Student: A glutamate juts from a helix of the target, the phosphohistidine phosphatase SixA from Salinicola, with a threonine and a leucine about a turn away. I want to follow a 67-residue minibinder designed against that spot.

The target is: MGWLAVVRHGEAGQGRPDAARQLTRRGEQEALQAGQWLASRPALSGATIWSSPYLRARQTARAIADAVDGDIETVEGVTPDDDVGALVERLTLLDVSRPLILVSHMPLVGLLTGRLTEGASHSGAMFPTAGIALLEADVWAAGCASLRAFVSPS

The starting binder is: MSKYSEKQQEVLISIVRAVDKPLEEGSEEAKKIVKENIKYISEELRKKIIEILKNQLGYEIEELLNN

Backbone model:
């Protein structure tokens, strides 16, 4: 049985280029709260943290890593416009015995969560900034996961 | 590091892509992939394939894999 936490980055400010937009002060607080919640999940003990290369995701992942004492890996294929199908293909190949925390963006986090829990035709879930979907499955594939929690910072 | 060979990974990815297609077309493609690649489907890969395809094919996938 495997565990996946799908996390949208915290609130980000304006700026250029898009990939360099930083968390706002509120976004930093959201990321801290997300990290604290994730750290309280025994199911995520020892999790790998995957982050989009966009600065706002990396800042969110840093806050999470500090809270869960985890290792961050910056990965390709999880930016806002990347293909959810390709991401599912990568996740399907993983050994589910190690928990994963994925820090990414709307719409991709919503599409991924919907695909894994509802199947291939789902339109996607709505995520607030720093929102977390906690999923459980024996394999990361369309319709194979159960949504165990959906939370967001207050 | 994946515990599957390159060929096994290709089989698994092909099945994942098949289930993204309309139900009837995807189901027929997945059956063909399983039949054509049965010799690469180890017991561990078999468990993943069953989970991926049970909503598409129901009990039929277990029969395909047991032959």
């Amino acid at each position: 049985m495997g565990w996946l936490a799908v996390v949208r980055h915290g609130e980000a400010g304006q700026g250029r280029p898009d990939a360099a937009r930083q968390l706002t002060r509120r976004g930093e607080q959201e990321a801290l709260q997300a990290g604290q919640w994730l750290a309280s999940r025994p199911a995520l003990s020892g999790a790998t943290i995957w982050s989009s290369p966009y600065l706002r995701a990396r800042q969110t992942a840093r806050a999470i890593a500090d809270a869960v004492d985890g290792d961050i890996e910056t990965v390709e294929g999880v930016t806002p416009d990347d293909d959810v199908g390709a991401l599912v293909e990568r996740l399907t190949l993983l050994d589910v015995s190690r928990p994963l925390i994925l820090v990414s963006h709307m719409p991709l986090v919503g599409l991924l969560t919907g695909r894994l829990t509802e199947g291939a035709s789902h339109s996607g879930a709505m995520f607030p900034t720093a929102g977390i979907a906690l999923l459980e499955a024996d394999v990361w594939a369309a319709g194979c996961a159960s949504l165990r929690a959906f939370v967001s910072p207050s | 590091m994946s515990k599957y060979s390159e060929k096994q990974q290709e089989v698994l990815i092909s099945i994942v892509r098949a289930v993204d297609k309309p139900l009837e077309e995807g189901s027929e493609e997945a059956k063909k992939i399983v039949k054509e690649n049965i010799k690469y489907i180890s017991e561990e890969l078999r468990k993943k394939i069953i989970e991926i395809l049970k909503n598409q094919l129901g009990y039929e996938i277990e029969e395909l894999l047991n032959n």

How do they meet?

Tutor: All the complexes here are models, and every binding outcome is a prediction drawn from them. Substitutions are always in the binder, and any residue numbered above 67 is the target's.

The glutamate is E89, which forms a salt bridge with R17 on the binder's first helix. From that same helix, Q9 and I13 rest against L93, L12 and V16 against T92, and D20 pairs with R115. On the binder's third helix, K48, E51 and I52 lie against the target loop bearing V139, and K48 also hydrogen-bonds to the backbone of T92 and L94. This design is our first baseline.

Student: Would the binder be predicted to bind better or worse after L12->M, N55->A and Y59->R?

Tutor: Better, by a wide margin. On the first helix, M12 leans on T92 as leucine does. On the third, N55 only grazes G143, while the smaller alanine settles against it. Y59 has no lasting contact, but arginine reaches G119 and hydrogen-bonds to the backbone of A142. A short side chain beside a long hydrogen-bond donor plausibly suits this exposed backbone, though no single substitution can take the credit.

Elsewhere, K3 gains a salt bridge with D95 and Y4 meets L93, while the D20 salt bridge and K48's bond to T92 are lost. This becomes the baseline.

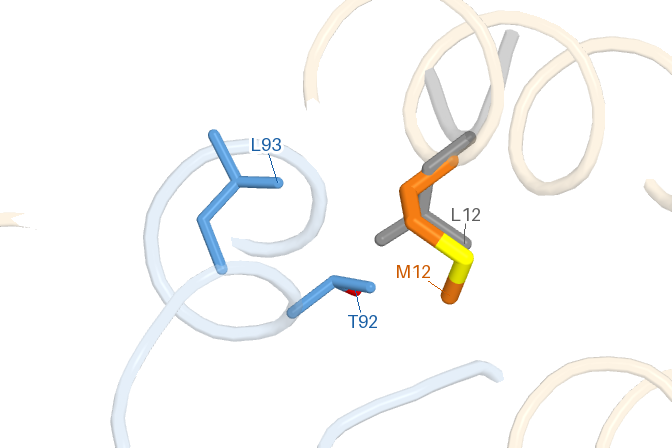
L12->M beside the target's T92 and L93, with the old side chain gray, the new one orange and target residues blue. In every panel, a dashed line is a polar contact in that particular model; a bond that most other predictions lack is treated as absent in the text.

Student: Can you tell me whether M1->G improves the modelled affinity?

Tutor: No, predicted affinity drops sharply. M1, at the tip of the opening loop, has no persistent target contact, yet with glycine the binder cannot be placed reliably. The contacts don't explain this, and methionine stays.

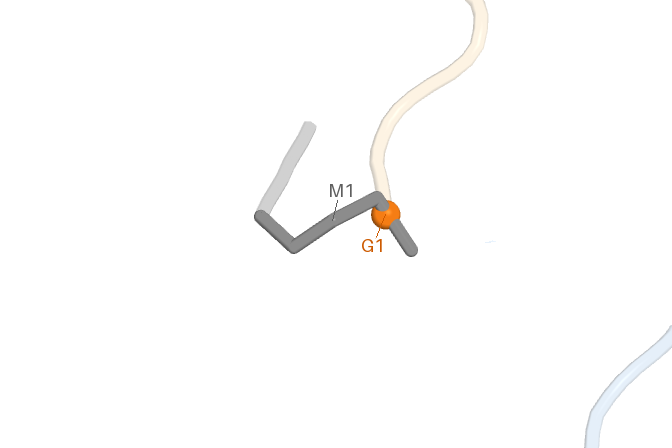
M1->G, with no target residue near enough to draw.

Student: Would the variant with Q9->E and E51->Q be expected to bind less well than the baseline?

Tutor: No, it should bind better. Position 9, on the first helix, touches L93 either way. On the third helix, E51 lies against V139, whereas glutamine turns to D138 and hydrogen-bonds with it. An amide can donate a bond to aspartate where glutamate would be repelled, which may help, although the substitutions aren't separated. Both enter the baseline.

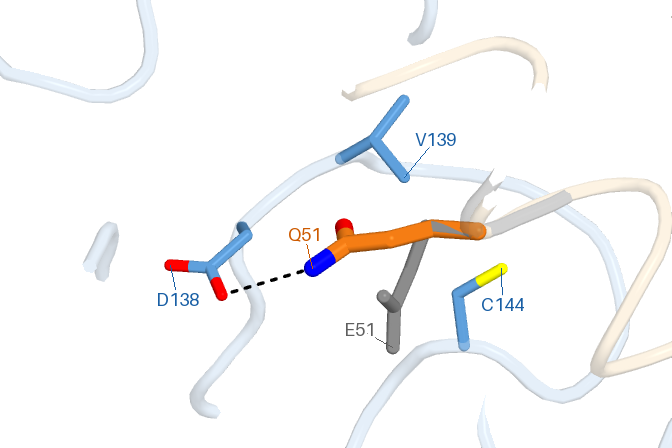
E51->Q with the target's D138, V139 and C144.

Student: Would ordering D20->F give me a better binder, going by the predictions?

Tutor: No, a much worse one is predicted. D20, on the first helix, only brushes R115 in this baseline, and phenylalanine leaves no trustworthy model of the complex. Perhaps a bulky, uncharged ring fits poorly beside that arginine. Aspartate is kept.

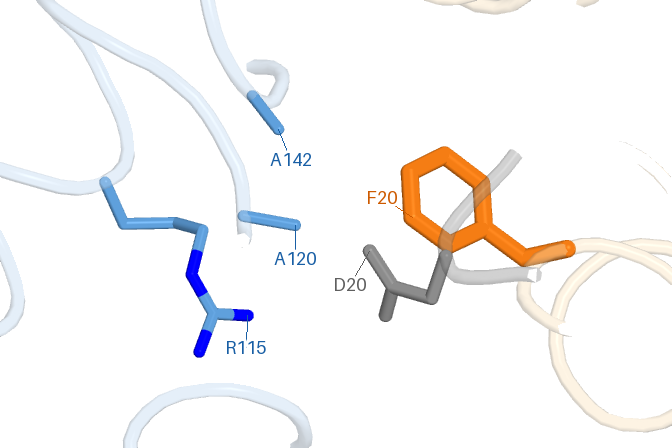
D20->F with the target's R115, A120 and A142.

Student: Would M1->G, S5->T and I61->L together be expected to bind better or worse than the baseline?

Tutor: Far worse, in the model. M1's faint touch on L94 disappears. Position 5 in the opening loop and position 61 on the third helix have no regular target contact before or after. V16 even gains E89, and D20 regains its salt bridge with R115, so the contacts hardly account for the drop. The baseline stands.

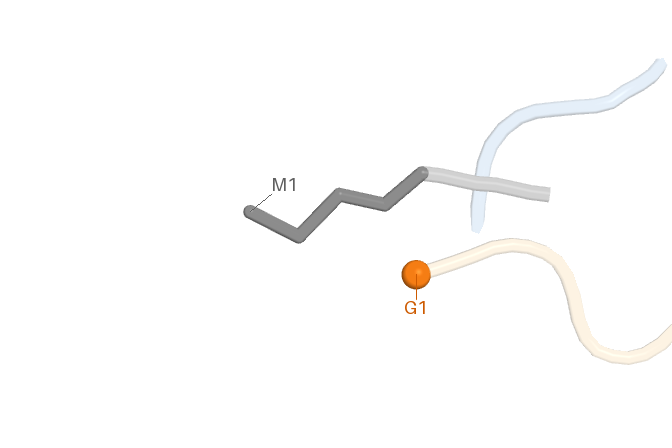
M1->G, with the old binder laid onto the new pose and no target residue close enough to show.

Student: On this baseline, is the predicted effect of M1->G alone positive, negative or null?

Tutor: Strongly negative. Methionine just skims L94, and without it the binder's placement becomes uncertain. So light a contact is a thin explanation. M1 remains.

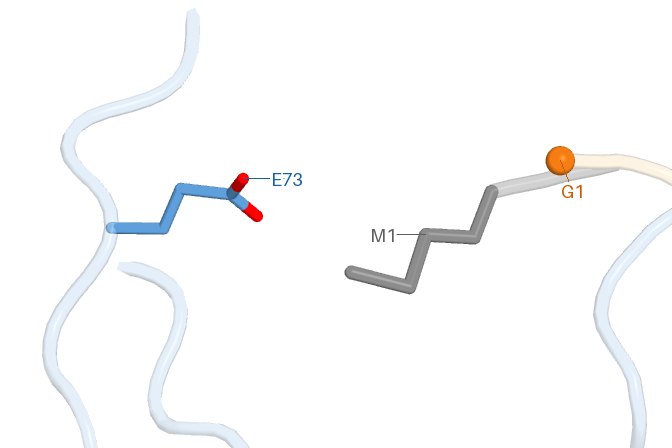
M1->G with the target's E73.

Student: Would modelled binding be better or worse after R17->V?

Tutor: Much worse, apparently. R17 lies along E89 and pairs with its charge. Valine has neither the reach nor the charge, and the variant has no convincing pose. That suggests the salt bridge helps anchor the first helix, so arginine stays.

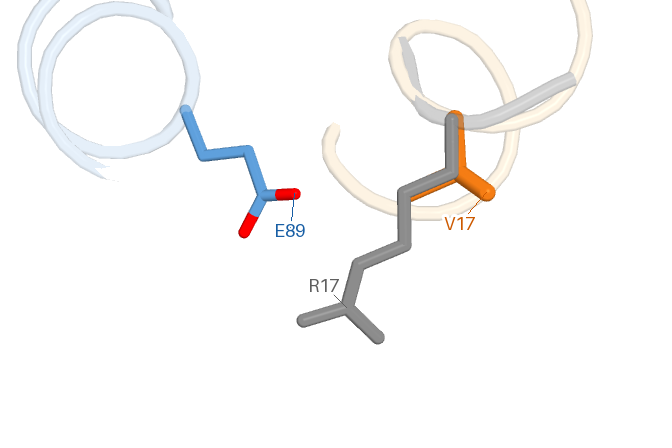
R17->V with the target's E89.

Student: Does Q56->Y improve the computed affinity?

Tutor: Yes, predicted affinity improves. Neither side chain at this third-helix position keeps contact with the target. The D20 salt bridge with R115 returns, but it also returns in the design containing S5->T, which fares badly. Any benefit is probably indirect, and the contacts leave its cause open. Y56 joins the baseline.

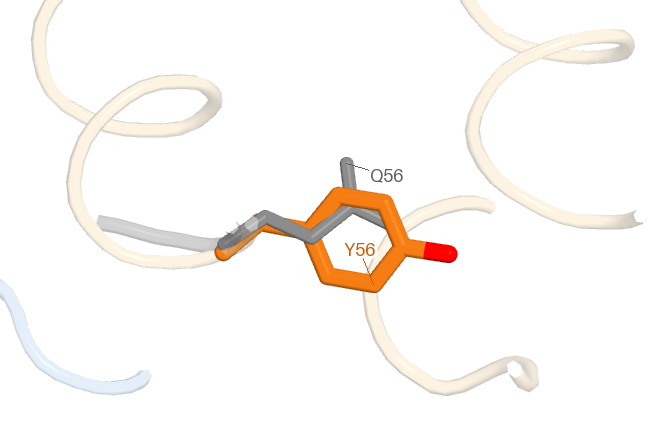
Q56->Y, with no target residue within drawing range.

Student: Would a variant with I13->S and R17->L be predicted to bind less well than this baseline?

Tutor: Yes, far less well. I13 spans E89 and L93 from the first helix, while serine hydrogen-bonds to E89 but gives up L93. Leucine at 17 scarcely reaches E89 and cannot form the salt bridge. K3 also loses D95 and A55 loses G143. New contacts, M12 with L93, D20 with A120 and K48 with the T92 backbone, evidently don't compensate.

The result agrees with R17->V in pointing to the charge pair, though the serine's share is unknown. Neither substitution is kept.

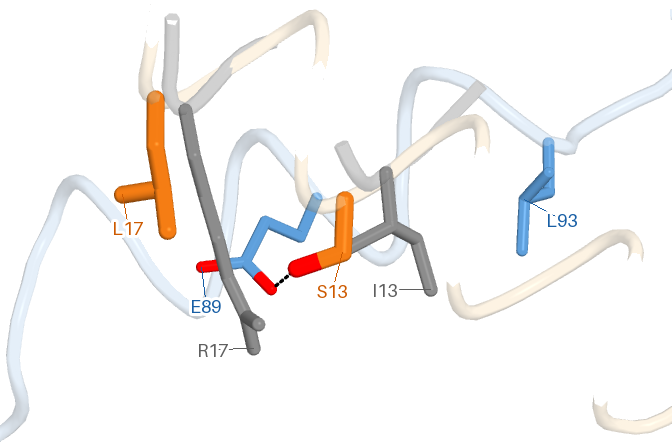
I13->S and R17->L with the target's E89 and L93.

Student: Would ordering M1->G, S27->I and Q51->K get me a binder with better predicted affinity?

Tutor: No, an equivalent one, as modelled. Position 1 and position 27, on the second helix, make no sustained target contact in either form. K51 replaces glutamine's hydrogen bond to D138 with a salt bridge. Lysine is a reasonable partner for aspartate, and the other substitutions might offset a cost from G1, but that isn't established. The baseline is unchanged.

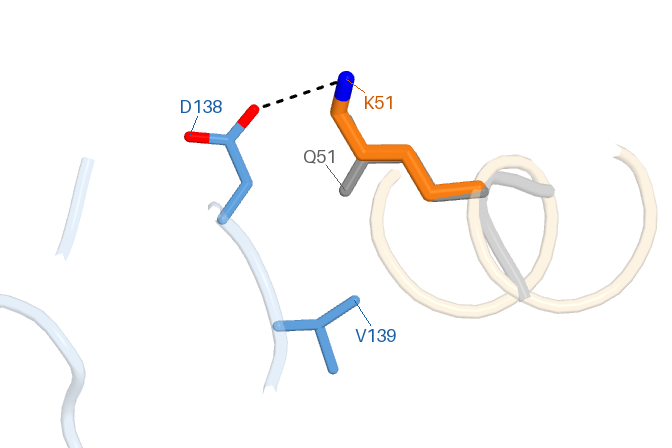
Q51->K with the target's D138 and V139.

Student: Would M1->G, I50->V and Q51->K be expected to bind better or worse than the baseline?

Tutor: Worse, by the prediction. K51 again pairs with D138, position 1 and the third helix's position 50 stay clear of the target, and K3 slips off D95. The same salt bridge thus accompanies different outcomes and guarantees no gain. None of these is carried forward.

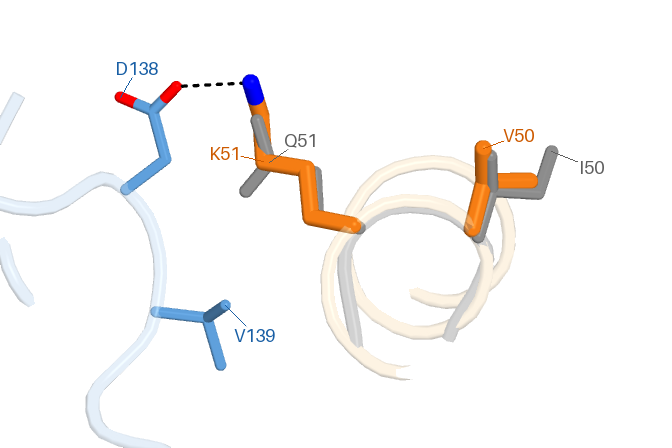
Q51->K and I50->V with the target's D138 and V139.

Student: With Y56 in place, is the computed effect of M1->G alone positive, negative or null?

Tutor: Negative, and large. Neither methionine nor glycine holds a target contact here, so the interface offers no reason. The cost is also greater than in the designs containing K51, which hints at some compensation there. We keep M1.

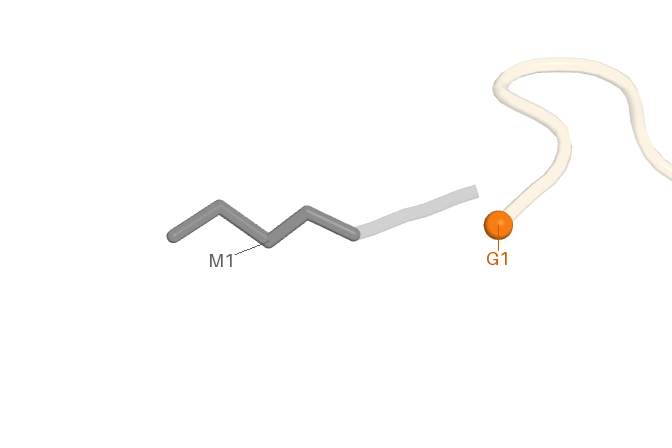
M1->G, with the old binder overlaid on the new pose and no target residue near enough to appear.

Student: Would predicted binding be better or worse after M1->G with V11->I?

Tutor: Worse, it seems, though less severely than with M1->G alone. V11 is on the first helix but doesn't engage the target, and neither does isoleucine or either residue at position 1. The contacts are silent on the cause, and the baseline holds.

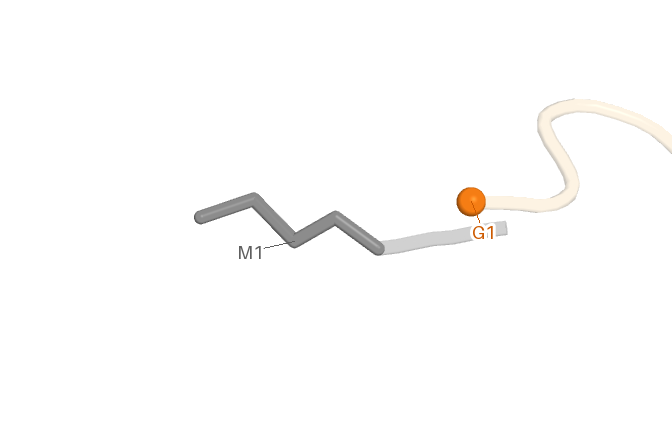
M1->G, with the old binder superposed on the new pose and no target residue close enough to draw.

Student: Do E9->Q, A55->N and R59->Y improve the modelled affinity?

Tutor: No, predicted affinity falls steeply. All three restore starting residues. Position 9 still touches L93. N55 contacts G143 and C144 and hydrogen-bonds to the A142 backbone, but Y59 gives up arginine's hold on G119 and A142. Q51 also loses its bond to D138, while M12 gains L93.

M12 is still present, so it isn't enough by itself. I infer that A55 and R59 suit this loop as a pair, although E9->Q may contribute to the drop. The baseline keeps its residues.

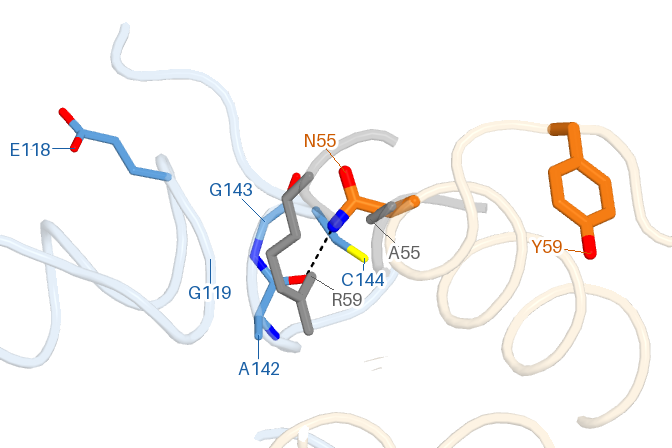
A55->N and R59->Y with the target's E118, G119, A142, G143 and C144.

Student: Would the variant with K3->M and Y4->I be expected to bind less well than the baseline?

Tutor: Yes, less well in the model. In the opening loop, K3 lies against D95 and Y4 against L93, and neither replacement keeps a contact. Lysine's charge complements aspartate and tyrosine's ring can cover leucine, so losing either could matter. Both originals stay.

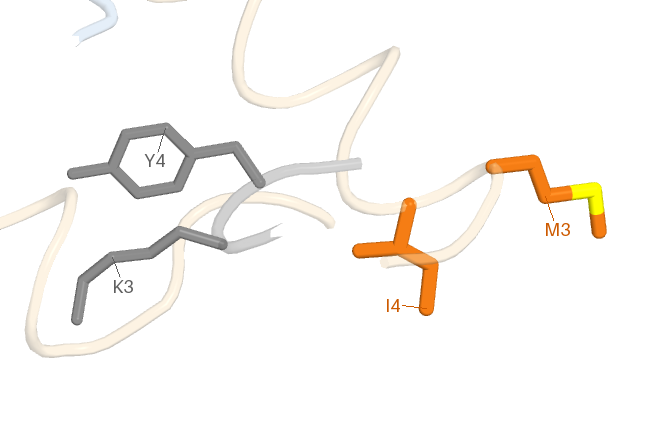
Y4->I and K3->M, with the old binder laid onto the new pose and no target residue near enough to show.

Student: Would ordering A18->V give me a better binder, as computed?

Tutor: No, a worse one is expected. Position 18, on the first helix, has no stable target contact with either residue. Yet on the third helix R59 loses both G119 and A142, while I52 picks up C144. The bulkier, branched valine may shift how the binder's helices sit together. Alanine is retained.

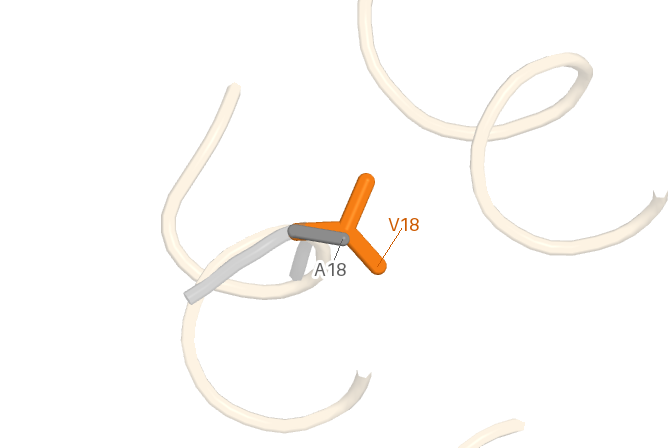
A18->V, with no target residue close enough to be drawn.

Student: Which design comes out best overall?

Tutor: The baseline carrying Q9->E, L12->M, E51->Q, N55->A, Q56->Y and Y59->R. It is predicted to bind far better than the start, and its interface is modelled with confidence.

Its sequence is: MSKYSEKQEEVMISIVRAVDKPLEEGSEEAKKIVKENIKYISEELRKKIIQILKAYLGREIEELLNN

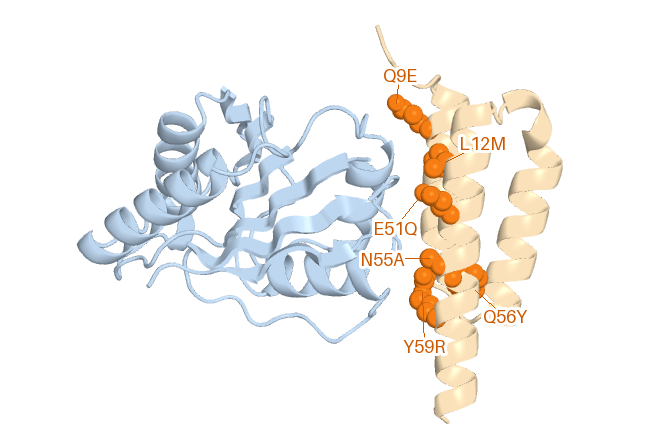
The whole final complex, with the target pale blue, the binder pale orange and side chains that differ from the start as orange spheres.

Student: So what does this target want from a binder?

Tutor: Along the target's helix, the predictions favor a long, positive side chain at 17 for E89, with nonpolar I13 and V16 covering E89, T92 and L93. E9 and Y4 also flank L93, K3 meets D95, and an acidic residue at 20 faces R115.

At the target's loops, they favor a hydrogen-bond donor at 51 for D138, with K48 and I52 against V139 and I52 also on A141. They favor a small residue at 55 against G143 and an arginine at 59 reaching G119 and the A142 backbone. Most of these preferences come from grouped substitutions or unchanged contacts, so they are less certain than those at 17 and 20.

The predictions argue against aliphatic replacements at 17, phenylalanine at 20, valine at 18 and stripping the contacts of K3 and Y4. They also favor keeping M1 and Y56, for reasons the contacts don't reveal.